User: Which surface does this 85-residue minibinder cover on its target, a bacterial Ig-like domain-containing protein from Myroides?

Target: MKKYILVSALAFGGVLLTSCQSKESKAEQVEEKVETSNSEMTSKELADQVEFKAVKEVYAEAPDMLKVKMKNNSTYTLNMGTDYSIAVLKNEEWTDFDMTGTAFTLMLQIVPVDEEVSFEMSLFKDIFTYDKGTYRFTKTINGGEHSFQKSVEFTIE

Starting binder: MSLLEKFIEAGKEIFPDYEVIDSLEYEYKDRKYAVVLLEKDENDLVFLFAEARPDGELIGVAVDLGKLSEEEIKEVKKELAEYLQ

Here is the predicted structure of the unmutated complex.
């Protein structure tokens, strides 16, 4: 049967060759070779060319995973770690979750120019409790030499 | 541009110190897949994977395989070449 099983195992973090080696930041090496000399946009201008949204924003109860989409309307390939932060809205202020004890797959998420990609982000419900309220998931995204944050929100009612 | 061509270009942009040493595109159960293998000096490998579904949903990731021995690289290339069959 199909060799796709091996490729799928590599893609889903089943890379058995070196998977126990924790390396996080291949993106840092990328910036050293990109010489974007004179046509520079700001990180804010780049961020405005990236759409980040939750597929569903209102829930009767906390889901296990939040499905999201990211659309790249910029001229750079986007990349980001699988990591993110979580916050809850309390008394008109965002309170960050303590992410100690969470774990993220050691890979980069890639969004080519003019593409929209999908991925899921765990609510880590084995660690965190979700009451009714409004929550925010925030990612740090890289493109070219720029880095910026994007967030999605959802509500449990 | 094909899914494979898009991810080859994306890989070159993100990993400019790496060279594309192998790639393949295939279909399985109405999904299209692209795989790109990039190598830096002394056998450091990065593996890019993309999945495109018929409804337009796309997944794209890169995995740092780290430094491999020459024998391990040979085995990875052999496995990738077998997907071209």
């Amino acid at each position: 049967m199909k060799k796709y099983i091996l490729v799928s195992a590599l893609a889903f973090g089943g890379v058995l060759l070196t998977s126990c080696q924790s390396k996080e930041s291949k993106a840092e090496q990328v910036e050293e070779k990109v010489e974007t000399s004179n046509s520079e946009m700001t990180s804010k201008e780049l961020a405005d060319q990236v759409e980040f949204k939750a597929v569903k924003e209102v829930y009767a109860e906390a889901p296990d995973m939040l499905k999201v989409k990211m659309k790249n309307n910029s001229t750079y390939t986007l990349n980001m770690g699988t990591d993110y932060s979580i916050a809850v809205l309390k008394n008109e202020e965002w309170t960050d979750f303590d992410m100690t004890g969470t774990a993220f797959t050691l890979m980069l998420q890639i969004v080519p120019v003019d593409e929209e990609v999908s991925f899921e982000m765990s609510l880590f419900k084995d660690i965190f409790t979700y009451d009714k309220g409004t929550y925010r998931f925030t990612k740090t995204i890289n493109g070219g030499e720029h880095s910026f944050q994007k967030s999605v929100e959802f509500t449990i009612e | 541009m094909s899914l494979l061509e898009k991810f080859i270009e994306a890989g070159k942009e993100i990993f400019p110190d790496y060279e594309v040493i192998d790639s393949l595109e295939y279909e399985y159960k109405d999904r299209k897949y692209a795989v790109v293998l990039l190598e830096k000096d002394e056998n450091d490998l990065v593996f890019l994977f993309a999945e495109a579904r018929p409804d337009g949903e796309l997944i794209g990731v890169a995995v740092d395989l780290g430094k491999l021995s020459e024998e391990e690289i040979k085995e990875v290339k052999k496995e990738l070449a077998e997907y071209l069959q």

Model: It covers exposed strand edges around the target's Leu108, Ile110 and Ser118, the loop carrying Thr77, and a hydrophobic stretch near the N-terminus. The binder's fourth strand pairs with the target's backbone, and its first helix lies alongside. All structures and binding changes here are computed, not measured.

User: The first step is K6R+Y26F+V61I+L68A. Binder Lys6, Tyr26 and Val61 meet target Glu115, Val7 and Met107 respectively; Leu68 has no lasting partner. Does this variant lose affinity?

Model: Yes, a large loss is predicted. Binder Arg6 and Ile61 keep their partners, but the binder shifts, Phe26 leaves target Val7, and binder Phe47 leaves target Leu10. These contacts don't single out a responsible mutation.

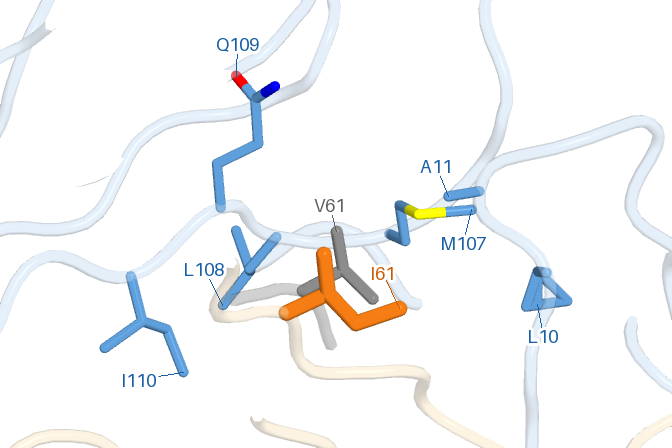
V61I near target Met107 and Leu108, with the old side chain gray, the new one orange and target residues blue. Throughout, dashed lines are the polar contacts of just the one model drawn; the description keeps to bonds found in a majority of the models.

User: Binder Phe7 rests on target Ile110 and Pro112, and binder Tyr28 hydrogen-bonds to target Tyr4. Would F7L+Y28R compromise the hold?

Model: Yes, severely, in the prediction. No reliable bound arrangement emerges, perhaps because two separate patches each lose an aromatic ring.

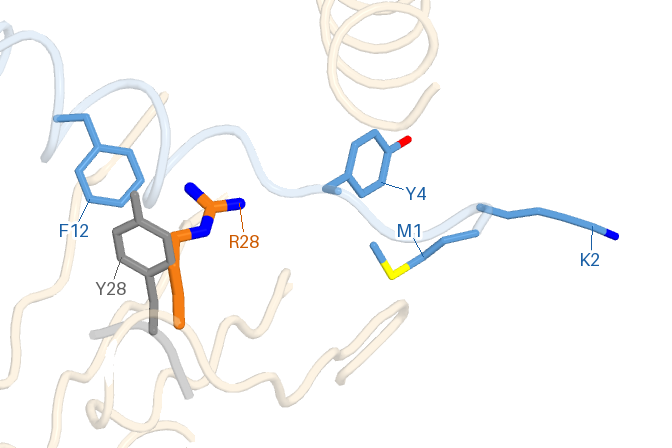
Y28R near target Tyr4 and Phe12.

User: Binder Lys6 and Leu58 contact target Glu115, while binder Ile14 and Tyr28 touch target Ile110 and Tyr4 respectively. Is binding better or worse after K6D+I14W+Y28Q+L58Y?

Model: Much worse, as modelled, with no convincing complex. Aspartate may repel target Glu115, and the two larger rings may crowd the interface.

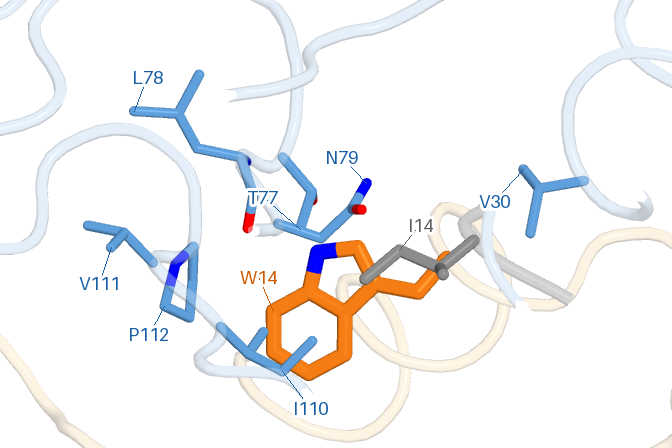
I14W, overlaid on the earlier design's pose, near target Thr77, Asn79 and Ile110.

User: Assume E13Q+Y28K+A62I+Y83K. In order, the original residues touch target Tyr76 and Thr77; Tyr4; Leu108 and Ile110; and Lys3, Leu6 and Val7. Is binding predicted to drop?

Model: Yes, steeply. Binder Gln13 and Ile62 retain their hydrogen bonds in a shifted pose, but neither lysine holds the target. Losing aromatic cover on its N-terminal stretch plausibly contributes.

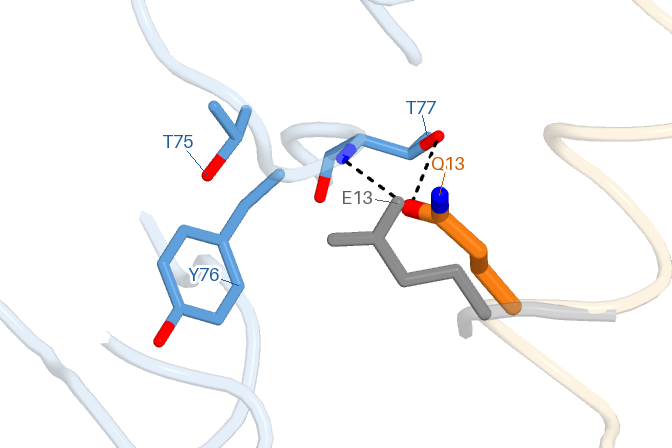
E13Q near target Tyr76 and Thr77.

User: Binder Glu13 hydrogen-bonds to target Thr77, and binder Leu58 lies against target Glu115 and Val117. Does E13K+L58Y improve or spoil binding?

Model: It is predicted to spoil it badly, leaving the binder's placement uncertain. The reversed charge or the bulky ring on the pairing strand could be responsible.

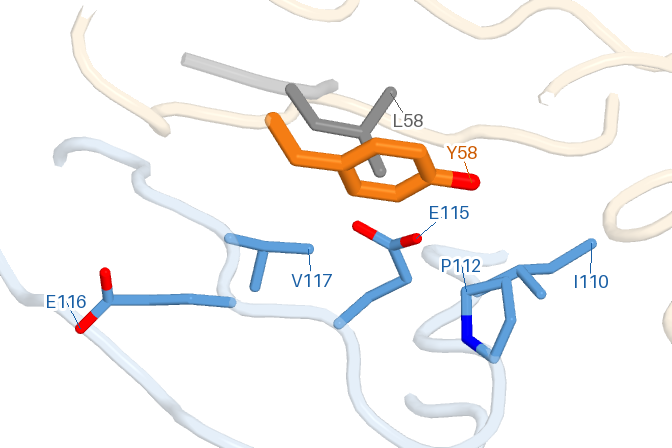
L58Y near target Pro112, Glu115 and Val117.

User: Next is Y26K+A62E+L68I+Y83K. Both binder tyrosines touch target Val7, binder Ala62 sits against target Ile110, and binder Leu68 is unengaged. Would skipping it mean missing a better binder?

Model: No, predicted binding declines sharply, and the start remains the working design. No dependable complex appears; three new charges probably suit these hydrophobic patches poorly.

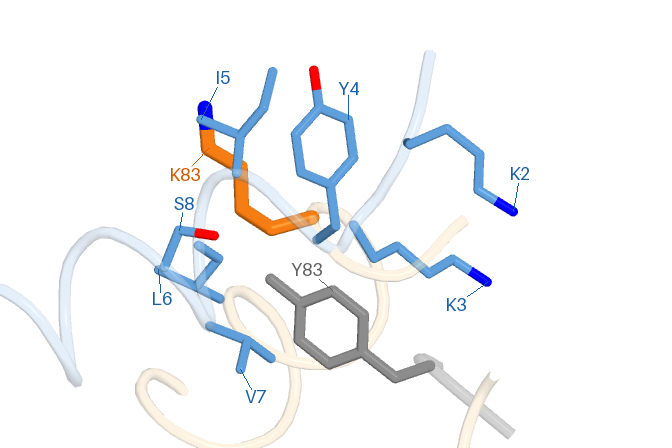
Y83K, overlaid on the earlier design's pose, near target Lys3, Leu6 and Val7.

User: In the binder's first strand, Asp22 has no stable contact and Tyr26 touches target Val7. Does D22E+Y26R lose affinity?

Model: No, it gains predicted affinity and becomes the working design. Neither new residue holds the target, but the binder repositions and its Glu79 hydrogen-bonds to the backbone of target Ile5 and Leu6. The benefit therefore seems indirect, and can't be assigned to either mutation.

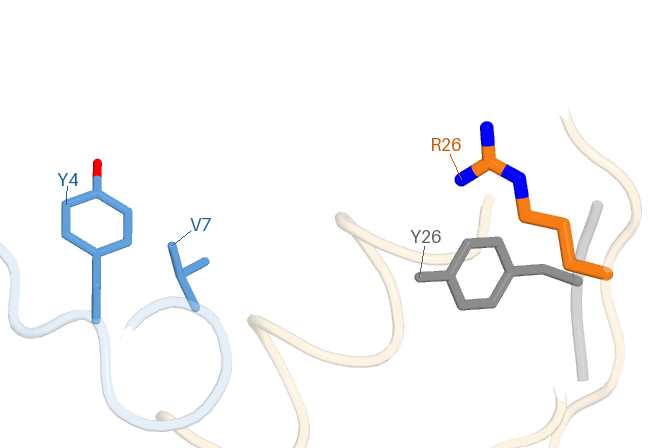
Y26R near target Tyr4 and Val7.

User: Binder Phe7 and Ile14 share target Ile110, while binder Leu58 and Val61 touch target Val117 and Met107 respectively. Would F7I+I14L+L58F+V61A compromise the new working design's hold?

Model: Yes, the modelled hold weakens. Binder Ile7 lacks the ring's contact with target Pro112, and binder Phe58 pairs with the backbone of target Glu116 instead of Ser118. That altered pairing may fit less well.

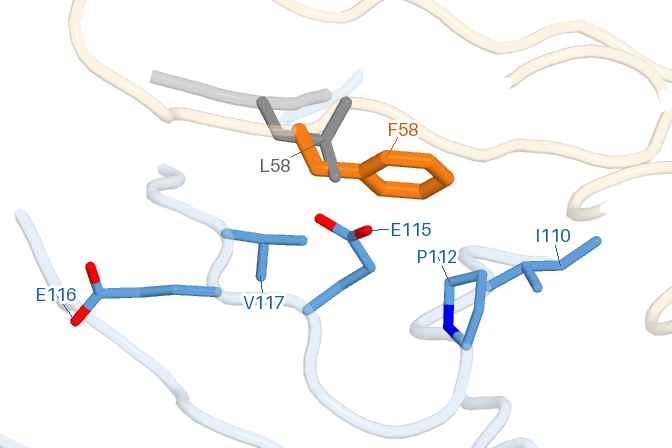
L58F near target Pro112, Glu116 and Val117.

User: Binder Phe7 and Ile14 still meet target Ile110, binder Phe47 touches target Leu6 and Leu10, and binder Ala52 has no partner. Is binding better or worse after F7Y+I14V+F47L+A52R?

Model: Better, by prediction, so all four join the working design. Binder Arg52 forms a salt bridge with target Glu115, binder Tyr7 and Val14 still cover target Ile110, and binder Leu47 keeps target Leu6. The added charge pair may help, though its effect isn't isolated.

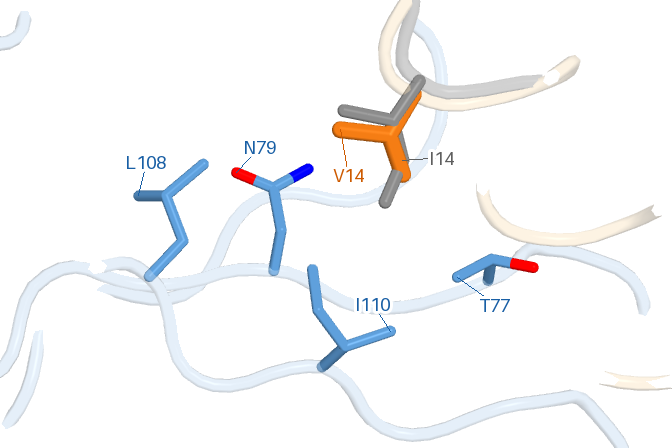
I14V near target Thr77, Asn79 and Ile110.

User: Assume A10L+E57Q+L58I+A62L. Binder Ala10, Leu58 and Ala62 touch target Thr77, Val117 and Ile110 respectively; binder Glu57 forms a salt bridge with target Lys67. Is binding predicted to drop?

Model: Yes, greatly, and the binder can't be placed reliably. Leucines may overfill the alanine sites, while glutamine gives up the charge pairing.

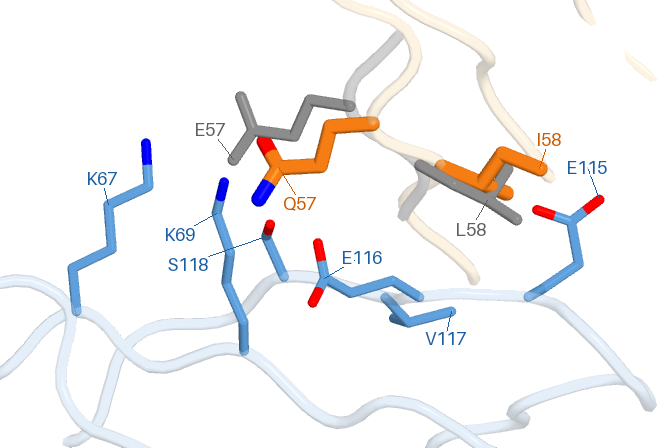
L58I and E57Q, overlaid on the earlier design's pose, near target Lys67, Val117 and Ser118.

User: Binder Tyr7 covers target Ile110 and Pro112; binder Leu47, Glu72 and Glu79 gather around target Ile5 and Leu6. Does Y7R+L47Q+E72N+E79Q improve or spoil binding?

Model: It is expected to spoil it substantially. Binder Gln79 preserves the hydrogen bonds, but Arg7 loses target Pro112 and binder Asn72 loses target Ile5. Poorer hydrophobic packing is a possible cause.

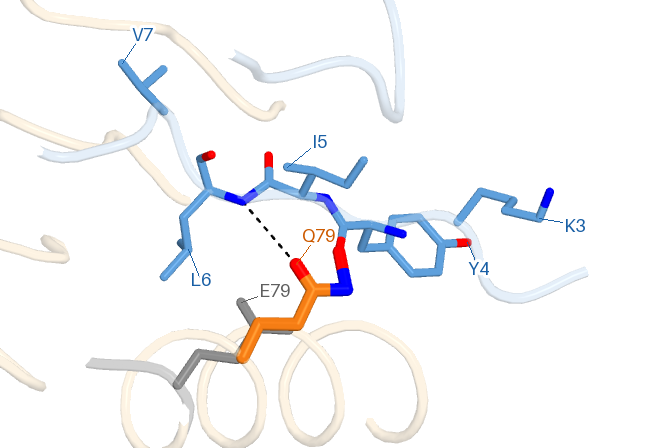
E79Q near target Tyr4, Ile5 and Leu6.

User: Binder Val14 touches target Thr77, Asn79 and Ile110, and binder Tyr83 now rests on target Leu10. Would skipping V14I+Y83I mean missing a better binder?

Model: No, predicted binding is about the same, so the working design stays. Binder Ile14 keeps those partners, and Ile83 meets target Leu6 and Val7, apparently trading one hydrophobic contact for another.

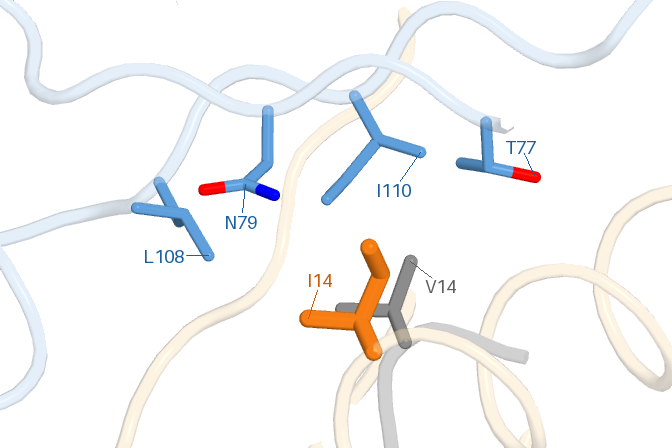
V14I near target Thr77, Asn79 and Ile110.

User: V14I+V63I pairs that same helix mutation with one at binder Val63, which touches target Met107. Does it lose affinity?

Model: No, computed affinity is roughly preserved, and neither mutation is kept. Binder Ile63 also reaches target Ala9, while binder Phe15 leaves target Leu108. Small gains and losses may cancel.

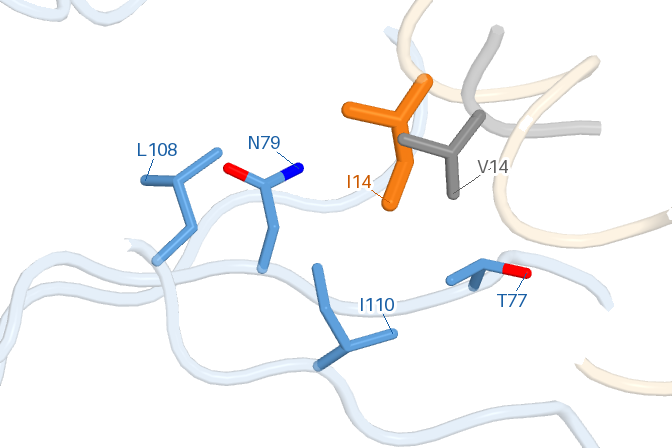
V14I beside target Thr77, Leu108 and Ile110.

User: Binder Phe49, Arg52, Ala62 and Glu79 engage target Leu10, Glu115, Ile110 and the Ile5–Leu6 backbone respectively. Would F49Y+R52V+A62E+E79K compromise the hold?

Model: Yes, the predicted hold is far weaker. Binder Val52 makes no salt bridge, Lys79 loses the backbone hydrogen bonds, and Gly60 unpairs from target Ile110. Lysine can't accept hydrogen bonds as glutamate does, and a charge at binder position 62 may disturb the strand.

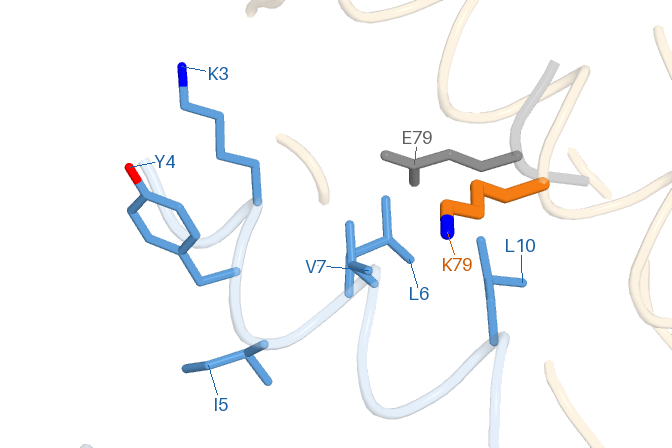
E79K near target Ile5, Leu6 and Val7.

User: Binder Val14 lies against target Thr77 and Ile110, and binder Leu47 against target Leu6. Is binding better or worse after V14I+L47I?

Model: Neither; it is predicted to be similar, and the working design stands. Both isoleucines keep those partners, suggesting that these sites tolerate modest changes in aliphatic shape.

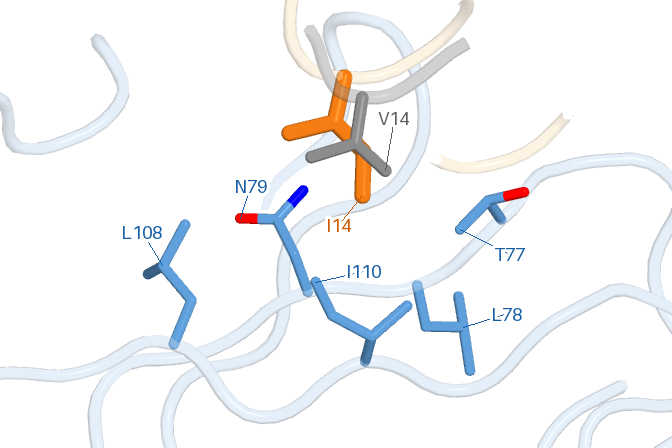
V14I with target Thr77, Asn79 and Ile110.

User: Assume F15L+F49L+R52H+E75A. Binder Phe15, Phe49 and Arg52 meet target Leu108, Leu10 and Glu115 respectively; binder Glu75 only grazes target Lys3. Is binding predicted to drop?

Model: Yes, it is predicted to fall. Binder Leu49 keeps its partner, but Leu15 moves to target Val30, and binder His52 and Ala75 are unengaged. Losing the salt bridge and some cover on target Leu108 may explain it.

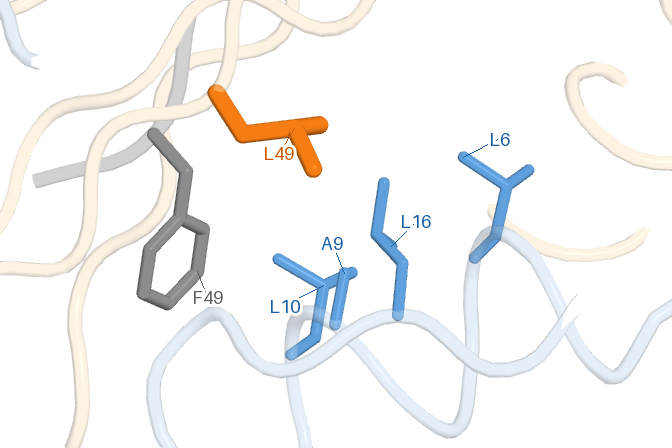
F49L near target Leu6, Ala9 and Leu10.

User: Binder Glu51 has no regular partner, and Ala62 pairs with target Leu108 beside Ile110. Does E51W+A62Y improve or spoil binding?

Model: It is predicted to spoil it severely. Binder Trp51 reaches target Gly13 and binder Tyr62 keeps the backbone pairing, but the pose moves and contacts with target Tyr4 and Ile5 are lost. The large rings may gain local contacts at the expense of the overall fit.

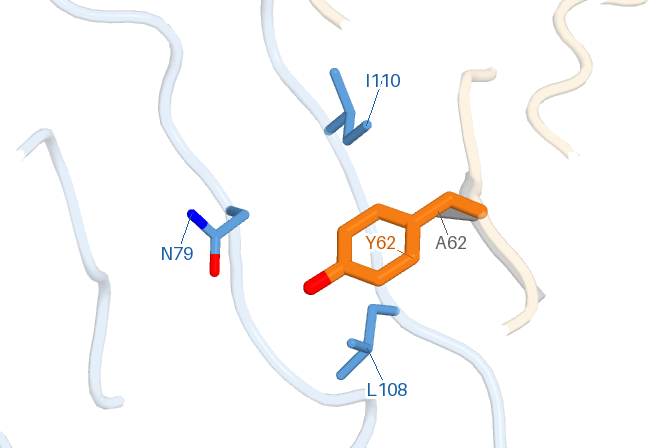
A62Y near target Asn79, Leu108 and Ile110.

User: Which design is best overall?

Model: The working design carrying D22E+Y26R and F7Y+I14V+F47L+A52R. It is predicted to bind far better than the start, with a confidently modelled interface.

Final binder: MSLLEKYIEAGKEVFPDYEVIESLEREYKDRKYAVVLLEKDENDLVLLFAERRPDGELIGVAVDLGKLSEEEIKEVKKELAEYLQ

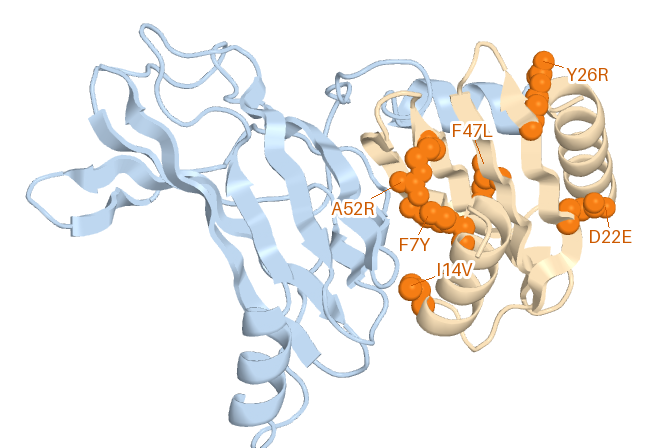
The final complex, with the target pale blue, the binder pale orange and side chains that differ from the start as orange spheres.

User: What does this target want from a binder?

Model: The predictions favor a strand whose positions 58, 60 and 62 pair with the backbone of target Ser118, Ile110 and Leu108. Beside it, they favor an aromatic at binder position 7 over target Ile110 and Pro112, valine or isoleucine at binder position 14, and a hydrogen-bonding side chain at 13 for target Thr77. Complementary charges border this patch: binder Lys6 and Arg52 against target Glu115, and binder Glu57 against target Lys67. For the target's N-terminal stretch, they favor hydrophobic side chains at binder positions 47, 49 and 83, with a hydrogen-bond acceptor at 79.

They argue against bulk or charge at binder position 62, replacing Leu58, and lysine at 79 or 83. Every step combines mutations, so each of these preferences is an inference.